# Designing a nanobody against MtrA

The target is the DNA-binding response regulator MtrA from Nitrososphaerota.

Target sequence: MTIRKILIIDDESDIAFVFKIILEEKGFVANVYNDPFIALSGYKPCYYALVMIDLRLPGMTGFELYNQLRKIDNITKICFLTSSEQFHKQYRSNEFQDFDPNLFIQKPVEITVLIDKITKIIEM

Starting nanobody, numbered sequentially along the chain: QVQLQESGGGLVQAGGSLRLSCTASGRTSSIRAMGWFRQAPGKEREFVATVAWRDGSTDYADSVKGRFTISRDNAKNTVYLQMNSLKPEDTAVYYCAAYGLEKYLIGGGWAYWGQGTQVTVSS

Here is the predicted structure of the unmutated complex.
């Protein structure tokens, strides 16, 4: 079984650090970027099992980053991290209608819920 | 429950150094990360540094990179913050924090907090 690699893009570095620790405890390899522009410039197409993008990022939204990644990688699974406010606000926008609702993970999230969701996304 | 006790704060001149310590007690076997945060008067609490408990990997706020070093001693359940080249803007109450697996809400903040220790950097 291949060790599944996860990329986390979230500007809140202490929270992203905890995500990384938890994912590694569950048998993944996790890489973190806190800056979406650095993440994009260093991105390796078709390398990750999953990319997790926070919707709020400095200098661009998570949806904008998604669109940039899809220009160079149309295969890798991508999901979004949202706050309760972002989920409510963006549920009323057309951007959410372009995506399977199961690709959104609302923070804060229980560890077991997180692992179940990302495992299902990876296996889709 | 995990209890955290900070020590090592004080008054220091700009350019000086201090070393903070934080010792965890209680249900410490579940700890996965420890870190330092700080809060200056009238400002929000801000992240300073973290260390992963198992492999010792670290992360720092940009404002302290190159000047502060976090480390841990797993046998003593203790994390340290070595603060060098201190500036007046480093003046704050420094809080130790811990995260453990029994806290199941990722993204909801750190589970355990110390009482804080004052660091004052005079110009």
């Amino acid at each position: 079984m291949t060790i599944r690699k996860i990329l986390i893009i979230d500007d809140e570095s202490d929270i992203a650090f905890v995500f990384k620790i938890i994912l590694e405890e569950k048998g993944f390899v996790a890489n973190v970027y806190n800056d979406p522009f650095i993440a994009l410039s260093g991105y390796k197409p078709c390398y990750y099992a999953l990319v997790m993008i926070d919707l709020r990022l400095p200098g661009m939204t998570g949806f904008e980053l998604y669109n940039q990644l899809r220009k160079i990688d149309n295969i890798t699974k991508i999901c979004f991290l949202t706050s309760s406010e972002q989920f409510h606000k963006q549920y009323r926008s057309n951007e959410f209608q372009d995506f399977d609702p199961n690709l959104f993970i609302q923070k804060p999230v229980e560890i077991t819920v997180l692992i179940d969701k990302i495992t299902k996304i990876i296996e889709m | 429950q995990v209890q955290l006790q900070e020590s090592g704060g004080g008054l220091v001149q700009a350019g000086g150094s201090l070393r903070l310590s934080c010792t965890a007690s209680g249900r410490t076997s579940s700890i996965r990360a420890m870190g330092w945060f700080r809060q200056a008067p009238g400002k929000e609490r801000e992240f300073v540094a973290t260390v992963a408990w198992r492999d010792g990997s670290t992360d720092y706020a940009d404002s302290v990179k190159g000047r502060f070093t976090i480390s841990r001693d797993n046998a003593k359940n203790t994390v340290y913050l070595q603060m060098n080249s201190l500036k007046p803007e480093d003046t704050a109450v420094y809080y130790c924090a811990a995260y453990g697996l029994e806290k199941y809400l990722i993204g909801g903040g750190w589970a355990y907090w110390g009482q804080g220790t004052q660091v004052t950097v005079s110009s």

All structures and binding effects described here are computed predictions, and none has been measured.

## 1. Positions 99 and 104

The CDR3 swaps p.Tyr99Phe + p.Tyr104Asn give a predicted gain and become the baseline, the design on which the next step builds. Binder Tyr99 rests against target Val18, whereas Phe99 also reaches Ile22 on the same hydrophobic helix face. Binder Asn104 only grazes the target, giving up the tyrosine's packing and backbone hydrogen bond with Ile111, while binder Leu105 picks up target Val109. The added nonpolar contact may outweigh what is lost, but neither swap is tested alone.

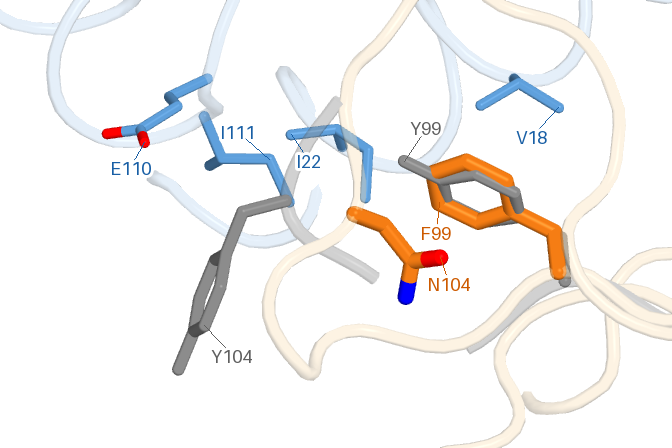
Swaps p.Tyr99Phe + p.Tyr104Asn, with old side chains in gray, new ones in orange, and target Val18, Ile22, Glu110 and Ile111 in blue. Throughout, dashed lines are the polar contacts of just the one model drawn; some don't hold up in repeat predictions, and the text doesn't count them.

## 2. Positions 50 and 101

A large predicted loss follows p.Thr50Asp + p.Leu101Lys, so the baseline stays. Beforehand, CDR2 Thr50 lies against target Phe17, and CDR3 Leu101 brushes target Ile22, Glu25 and Ile111. The variant cannot be placed reliably on the target. Both swaps bring charge to largely nonpolar surroundings, where shedding water is probably costly.

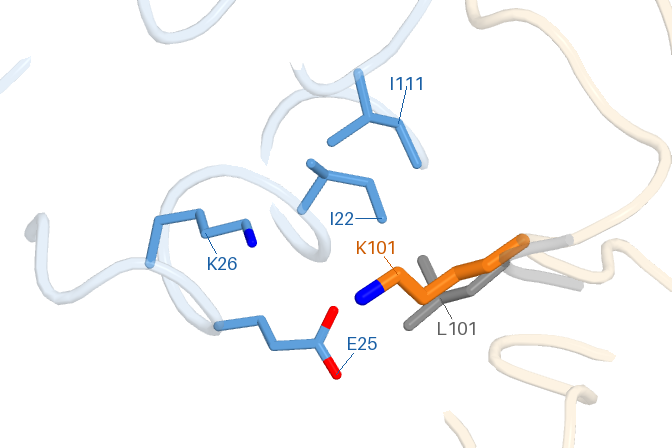
Swap p.Leu101Lys with target Ile22, Glu25, Lys26 and Ile111.

## 3. Positions 105 and 108

With p.Leu105Val + p.Gly108Ala in CDR3, predicted binding is about unchanged, and the pair is not kept. Binder Val105 retains target Glu110 but trades Val109 for Pro108, which binder Ala108 also covers more closely than glycine does. Binder Ile106 gains target Val18, while binder Trp110 loses its hydrogen bond to target Asp14. These changes may simply cancel.

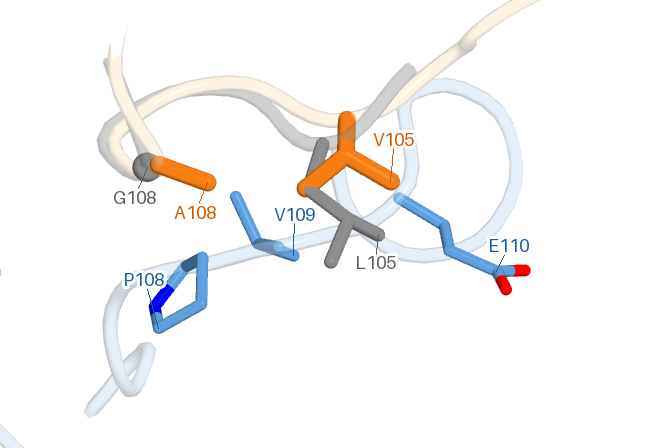
Swaps p.Leu105Val + p.Gly108Ala beside target Pro108, Val109 and Glu110.

## 4. Position 54

The CDR2 swap p.Arg54His is roughly neutral in the prediction, leaving the baseline in place. In this baseline, binder Arg54 only skims target Glu25, and histidine finds no lasting partner. There seems to be little here to lose.

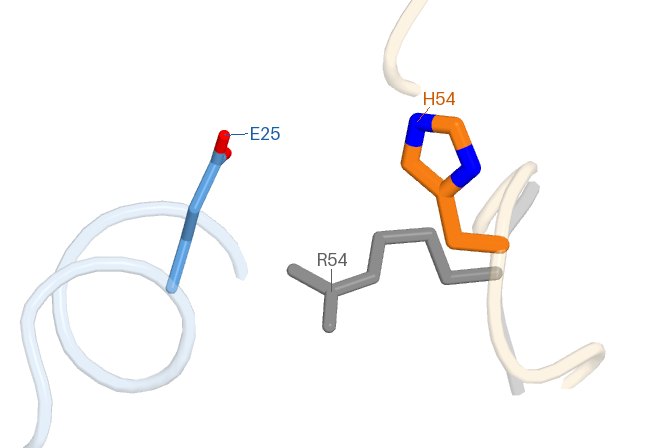
Swap p.Arg54His near target Glu25.

## 5. Positions 106 and 111

In CDR3, p.Ile106Val + p.Ala111Gln bring a predicted gain and are carried forward. Binder Ile106 sits against target Phe19, Ile22 and Ile111. The smaller valine meets target Val18 and Phe19 and preserves the backbone hydrogen bond to Val109. Binder position 111 has no stable contact before or after, and binder Trp110 loses its hydrogen bond to target Asp14. The contacts do not explain the gain.

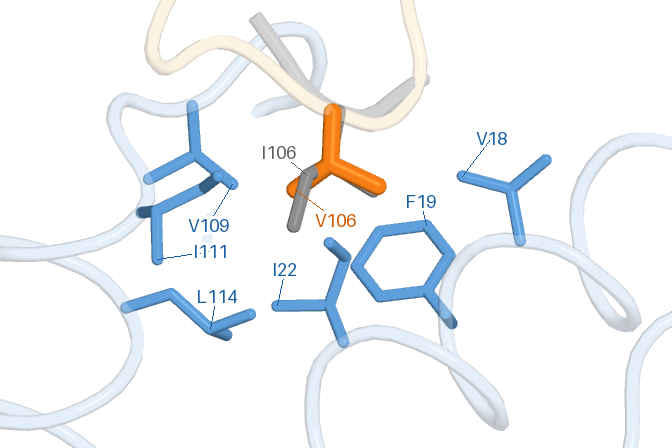
Swap p.Ile106Val among target Val18, Phe19, Ile22, Val109, Ile111 and Leu114.

## 6. Positions 51 and 59

The CDR2 pair p.Val51Leu + p.Asp59Tyr produces a large predicted loss and is dropped. Binder position 51 loses its faint touch on target Phe17. Binder Tyr59 keeps the aspartate's contact with Phe17, adds target Ser13 and hydrogen-bonds to Asn34. Elsewhere, binder Trp110 settles against target Asp14, and binder Leu105 leaves target Pro108. Added contacts evidently do not guarantee a gain; one of the larger side chains may strain CDR2.

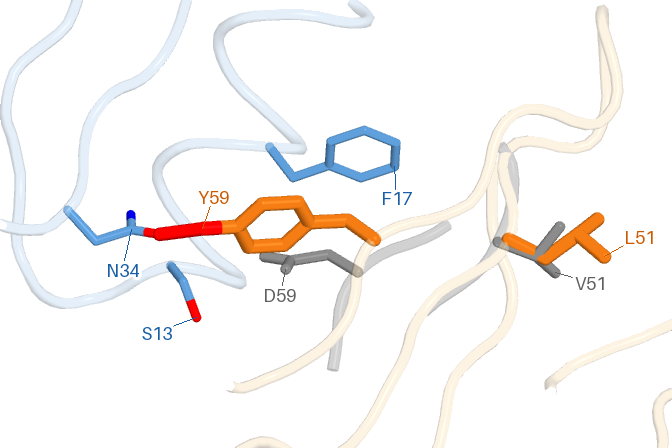
Swaps p.Val51Leu + p.Asp59Tyr with target Ser13, Phe17 and Asn34.

## 7. Position 100

On its own, p.Gly100Ser yields a predicted gain and joins the baseline. Neither residue at this CDR3 position holds a contact with the target, so the effect is presumably indirect. Serine allows fewer backbone conformations than glycine and might steady the loop.

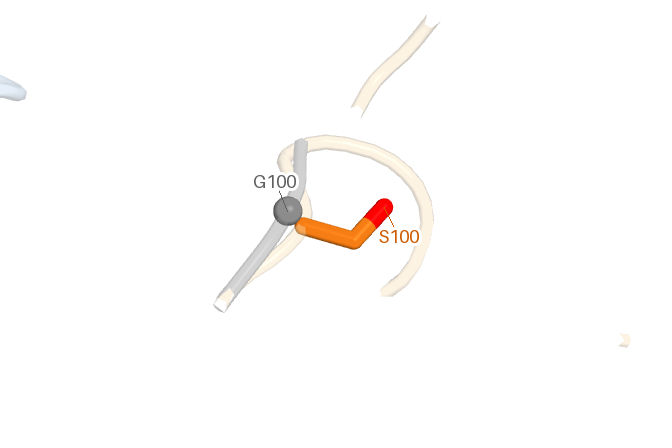
Swap p.Gly100Ser, with no target residue close enough to be drawn.

## 8. Position 108

The single CDR3 swap p.Gly108Ile leads to a predicted loss, and glycine stays. Isoleucine presses against target Pro108, which glycine hardly reaches, so the contact alone does not account for the result. A bulky, wholly nonpolar side chain may suit this part of the loop poorly.

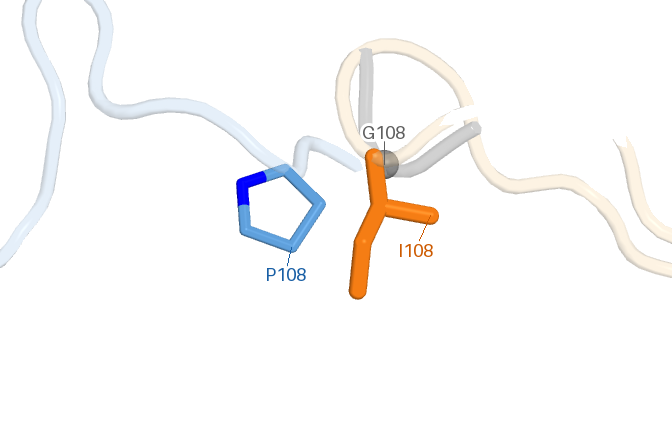
Swap p.Gly108Ile beside target Pro108.

## 9. Positions 32, 106, 107 and 108

Combining p.Arg32Asn + p.Val106Phe + p.Gly107Tyr + p.Gly108Met causes a large predicted loss, and none is kept. In CDR1, Asn32 forfeits the arginine's salt bridge to target Glu25. In CDR3, Phe106 keeps the backbone bond to target Val109 but loses the valine's contacts with Val18 and Ile111. Binder Tyr107 leans on target Pro108, while binder Met108 finds no firm partner. Binder Ala52 and Leu105 also lose packing, although Phe47 and Leu101 gain some. The missing charge pair and a crowded loop are both plausible causes.

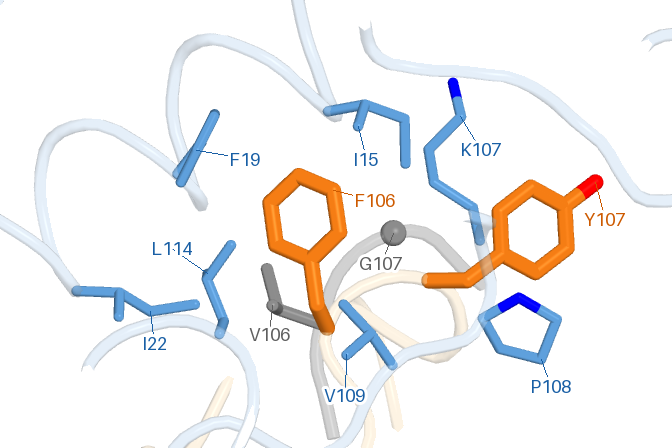
Swaps p.Val106Phe + p.Gly107Tyr with target residues including Phe19, Ile22, Pro108 and Val109.

## 10. Positions 33 and 105

For p.Ala33Pro + p.Leu105Asn, the result is a large predicted loss, and the baseline holds. CDR3 Leu105 lies along target Pro108, Val109 and Glu110; asparagine replaces that packing with a hydrogen bond to the Glu110 backbone. Binder Asn104 also loses its bond to the backbone of target Thr112. In CDR1, Pro33 meets target Phe17, whereas alanine grazes Ile21. Lost nonpolar coverage may be responsible, as may proline's constraint on the backbone.

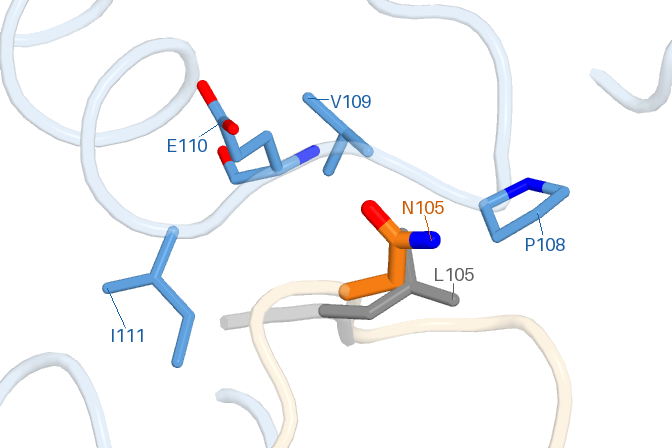
Swap p.Leu105Asn along target Pro108, Val109, Glu110 and Ile111.

## 11. Positions 58 and 107

The swaps p.Thr58Ser + p.Gly107Thr are set aside after a large predicted loss. CDR2 position 58 just brushes target Phe17 either way. CDR3 Gly107 lightly touches target Ile15, Phe19, Lys107 and Pro108, but threonine sits against Ile22, Val109 and Ile111 and bonds to the Val109 backbone. Binder Asn104 loses its hydrogen bonding to target Ile111, and binder Ala52 leaves target Ile21. Because Thr107 takes up partners of its neighbour Val106, the loop may have slipped out of register.

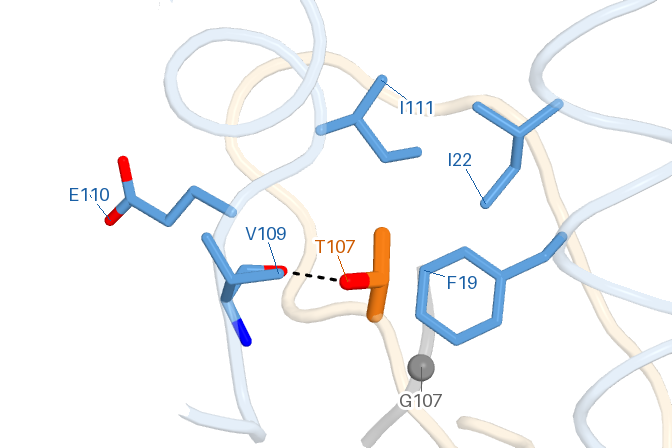
Swap p.Gly107Thr, with the old binder laid onto the new pose, near target Phe19, Ile22, Val109, Glu110 and Ile111.

## 12. Positions 58, 59, 99 and 108

Together, p.Thr58His + p.Asp59Leu + p.Phe99Tyr + p.Gly108Thr give a predicted gain and form the new baseline. In CDR2, His58 remains marginal, while Leu59 covers target Ser13 as well as Phe17, plausibly suiting the aromatic ring better than a charged aspartate does.

In CDR3, the restored Tyr99 keeps target Val18 and releases Ile22, while binder Leu101 now nestles against target Ile22 and Ile111. Binder Thr108 engages target Pro108 as binder Leu105 leaves it, and binder Asn104 loses hydrogen bonds to the backbone of target Ile111 and Thr112. Improved packing is a reasonable explanation, but no single swap can take the credit.

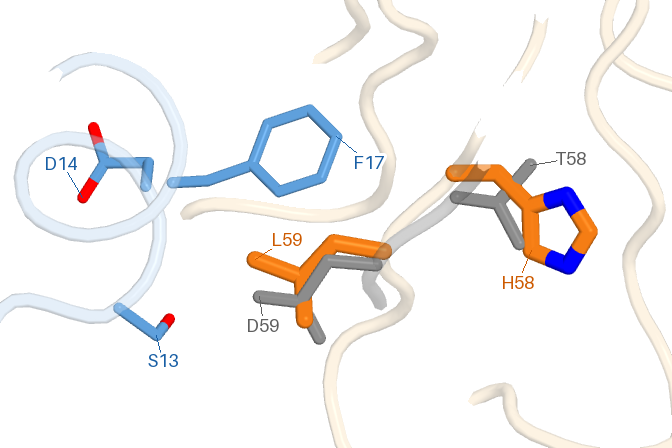
Swaps p.Thr58His + p.Asp59Leu with target Ser13, Asp14 and Phe17.

## 13. Positions 59 and 107

The pair p.Leu59Phe + p.Gly107Asp shows a predicted loss and is not adopted. CDR2 Phe59 covers target Ser13 and Phe17, just as leucine does. CDR3 Asp107 moves against target Pro108, which binder Thr108 lets go. Binder Leu101 loses target Ile111, while binder Asn104 and Val106 gain it. This reshuffling suggests a disturbed CDR3, though the step cannot separate the swaps.

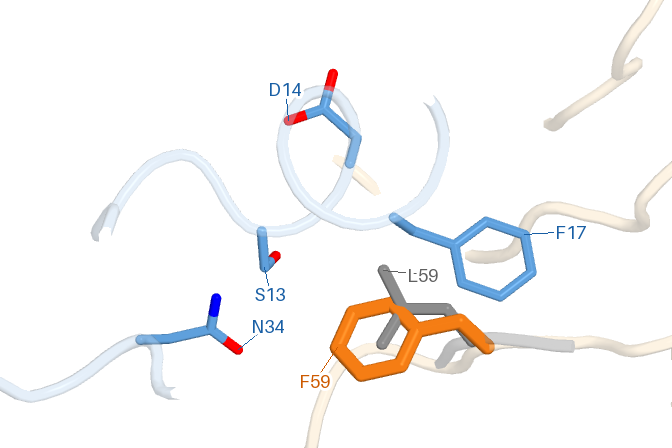
Swap p.Leu59Phe with target Ser13, Asp14, Phe17 and Asn34.

## 14. Position 107

Tested alone, p.Gly107Asp gives a predicted loss, so the baseline stands. Where glycine makes only light contact, aspartate lies against target Lys107 and brings its negative charge near target Glu12. Repulsion may contribute, but tyrosine and threonine here also accompany losses, suggesting a need for glycine's small size or flexibility. This swap could suffice to explain step 13.

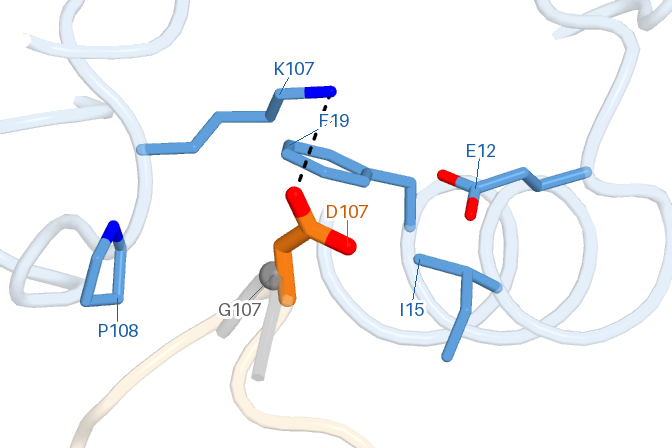
Swap p.Gly107Asp among target Glu12, Ile15, Phe19, Lys107 and Pro108.

## 15. Positions 57 and 109

After p.Ser57Asn + p.Gly109Gln, predicted binding hardly moves, and neither swap is retained. CDR2 position 57 still skims target Phe17, now also Glu24, and CDR3 position 109 still grazes target Ile15. Binder Val106 gains target Ile22. Both swapped positions appear to lie at the rim, with room for larger polar groups.

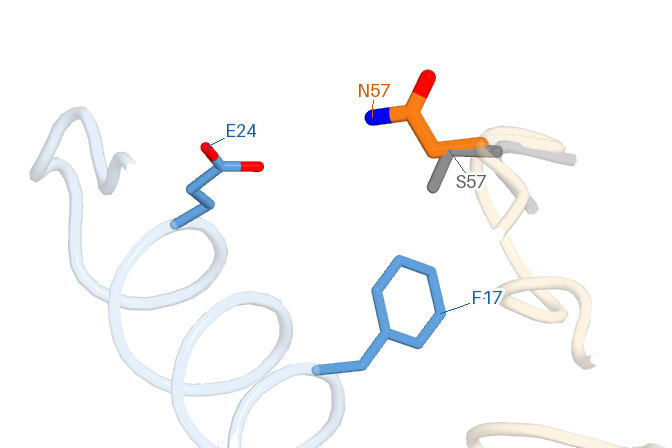
Swap p.Ser57Asn near target Phe17 and Glu24.

## 16. Position 101

By itself, p.Leu101Lys incurs a large predicted loss and is discarded. CDR3 Leu101 spans target Ile22 and Ile111, whereas lysine holds no contact. Binder Arg32 and Val106 pick up Ile22, but binder Arg54 loses its salt bridge to target Glu25. The hydrophobic patch apparently disfavors a charged partner, which may also contribute to the loss in step 2.

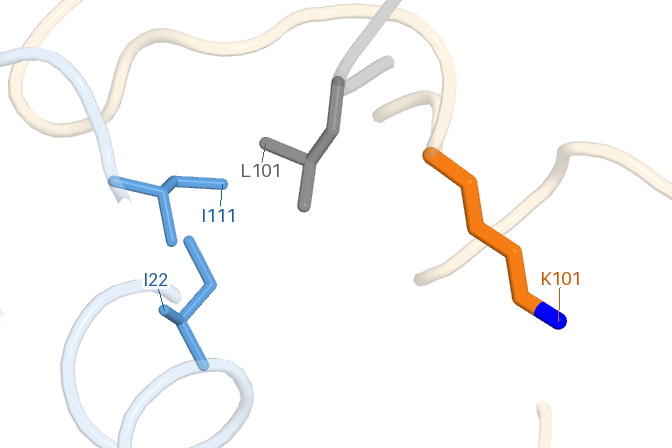
Swap p.Leu101Lys beside target Ile22 and Ile111.

## 17. Positions 99, 101, 105 and 106

The CDR3 set p.Tyr99Thr + p.Leu101Arg + p.Leu105Ile + p.Val106Met brings a large predicted loss, leaving the baseline unchanged. The nanobody shifts on the target. Binder Thr99 loses target Val18, and binder Ile105 loses target Val109 and Glu110. Binder Arg101 leaves the isoleucine patch for a salt bridge with target Asp14. Binder Met106 gives up target Phe19 and the backbone bond to Val109, merely brushing Lys20 and Glu24. The new charge pair seemingly cannot replace the hydrophobic anchors.

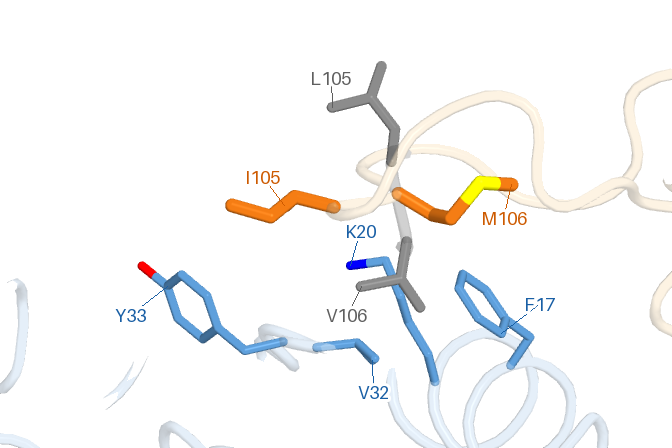
Swaps p.Leu105Ile + p.Val106Met, with the old binder laid onto the new pose, near target Phe17, Lys20, Val32 and Tyr33.

## The resulting design

The best design is the baseline from step 12, with a large predicted gain over the start and a confidently modelled interface. It carries p.Thr58His + p.Asp59Leu + p.Gly100Ser + p.Tyr104Asn + p.Ile106Val + p.Gly108Thr + p.Ala111Gln.

Final sequence: QVQLQESGGGLVQAGGSLRLSCTASGRTSSIRAMGWFRQAPGKEREFVATVAWRDGSHLYADSVKGRFTISRDNAKNTVYLQMNSLKPEDTAVYYCAAYSLEKNLVGTGWQYWGQGTQVTVSS

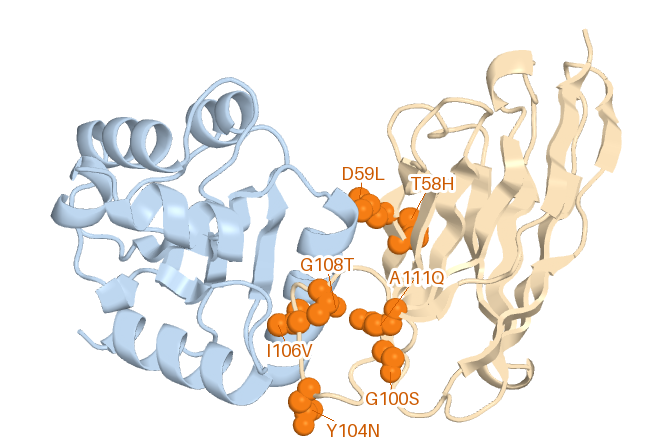
The whole final complex, with the target in pale blue, the binder in pale orange, and side chains that differ from the start as orange spheres.

## What this target wants from a binder

The predictions favor mostly nonpolar coverage of the target's helical surface. Binder Thr50, Ala52 and Leu59 surround target Phe17, an aromatic ring at binder position 99 meets target Val18, and binder Leu101 spans target Ile22 and Ile111. Along the target loop, they favor moderately sized aliphatic residues: binder Leu105 against target Val109 and Glu110, and binder Val106, which bonds to the Val109 backbone while touching target Phe19.

Charged target residues flank this core. Binder Arg32 and Arg54 pair with target Glu25, although histidine at position 54 is tolerated in an earlier baseline. The binder's framework Phe37 and Phe47 and its CDR3 Trp110 gather around target Asp14. Within CDR3, the predictions also favor serine at 100 and glycine at 107, possibly for loop shape.

The clearest things to avoid are positive charge at binder position 101, replacing Gly107, and a bulky hydrophobic residue at 108. Aspartate at 50 and asparagine at 105 are also suspect, though each appears only alongside another swap. Overall, the predictions favor preserving the hydrophobic core and the backbone pairing of CDR3 over adding new contacts.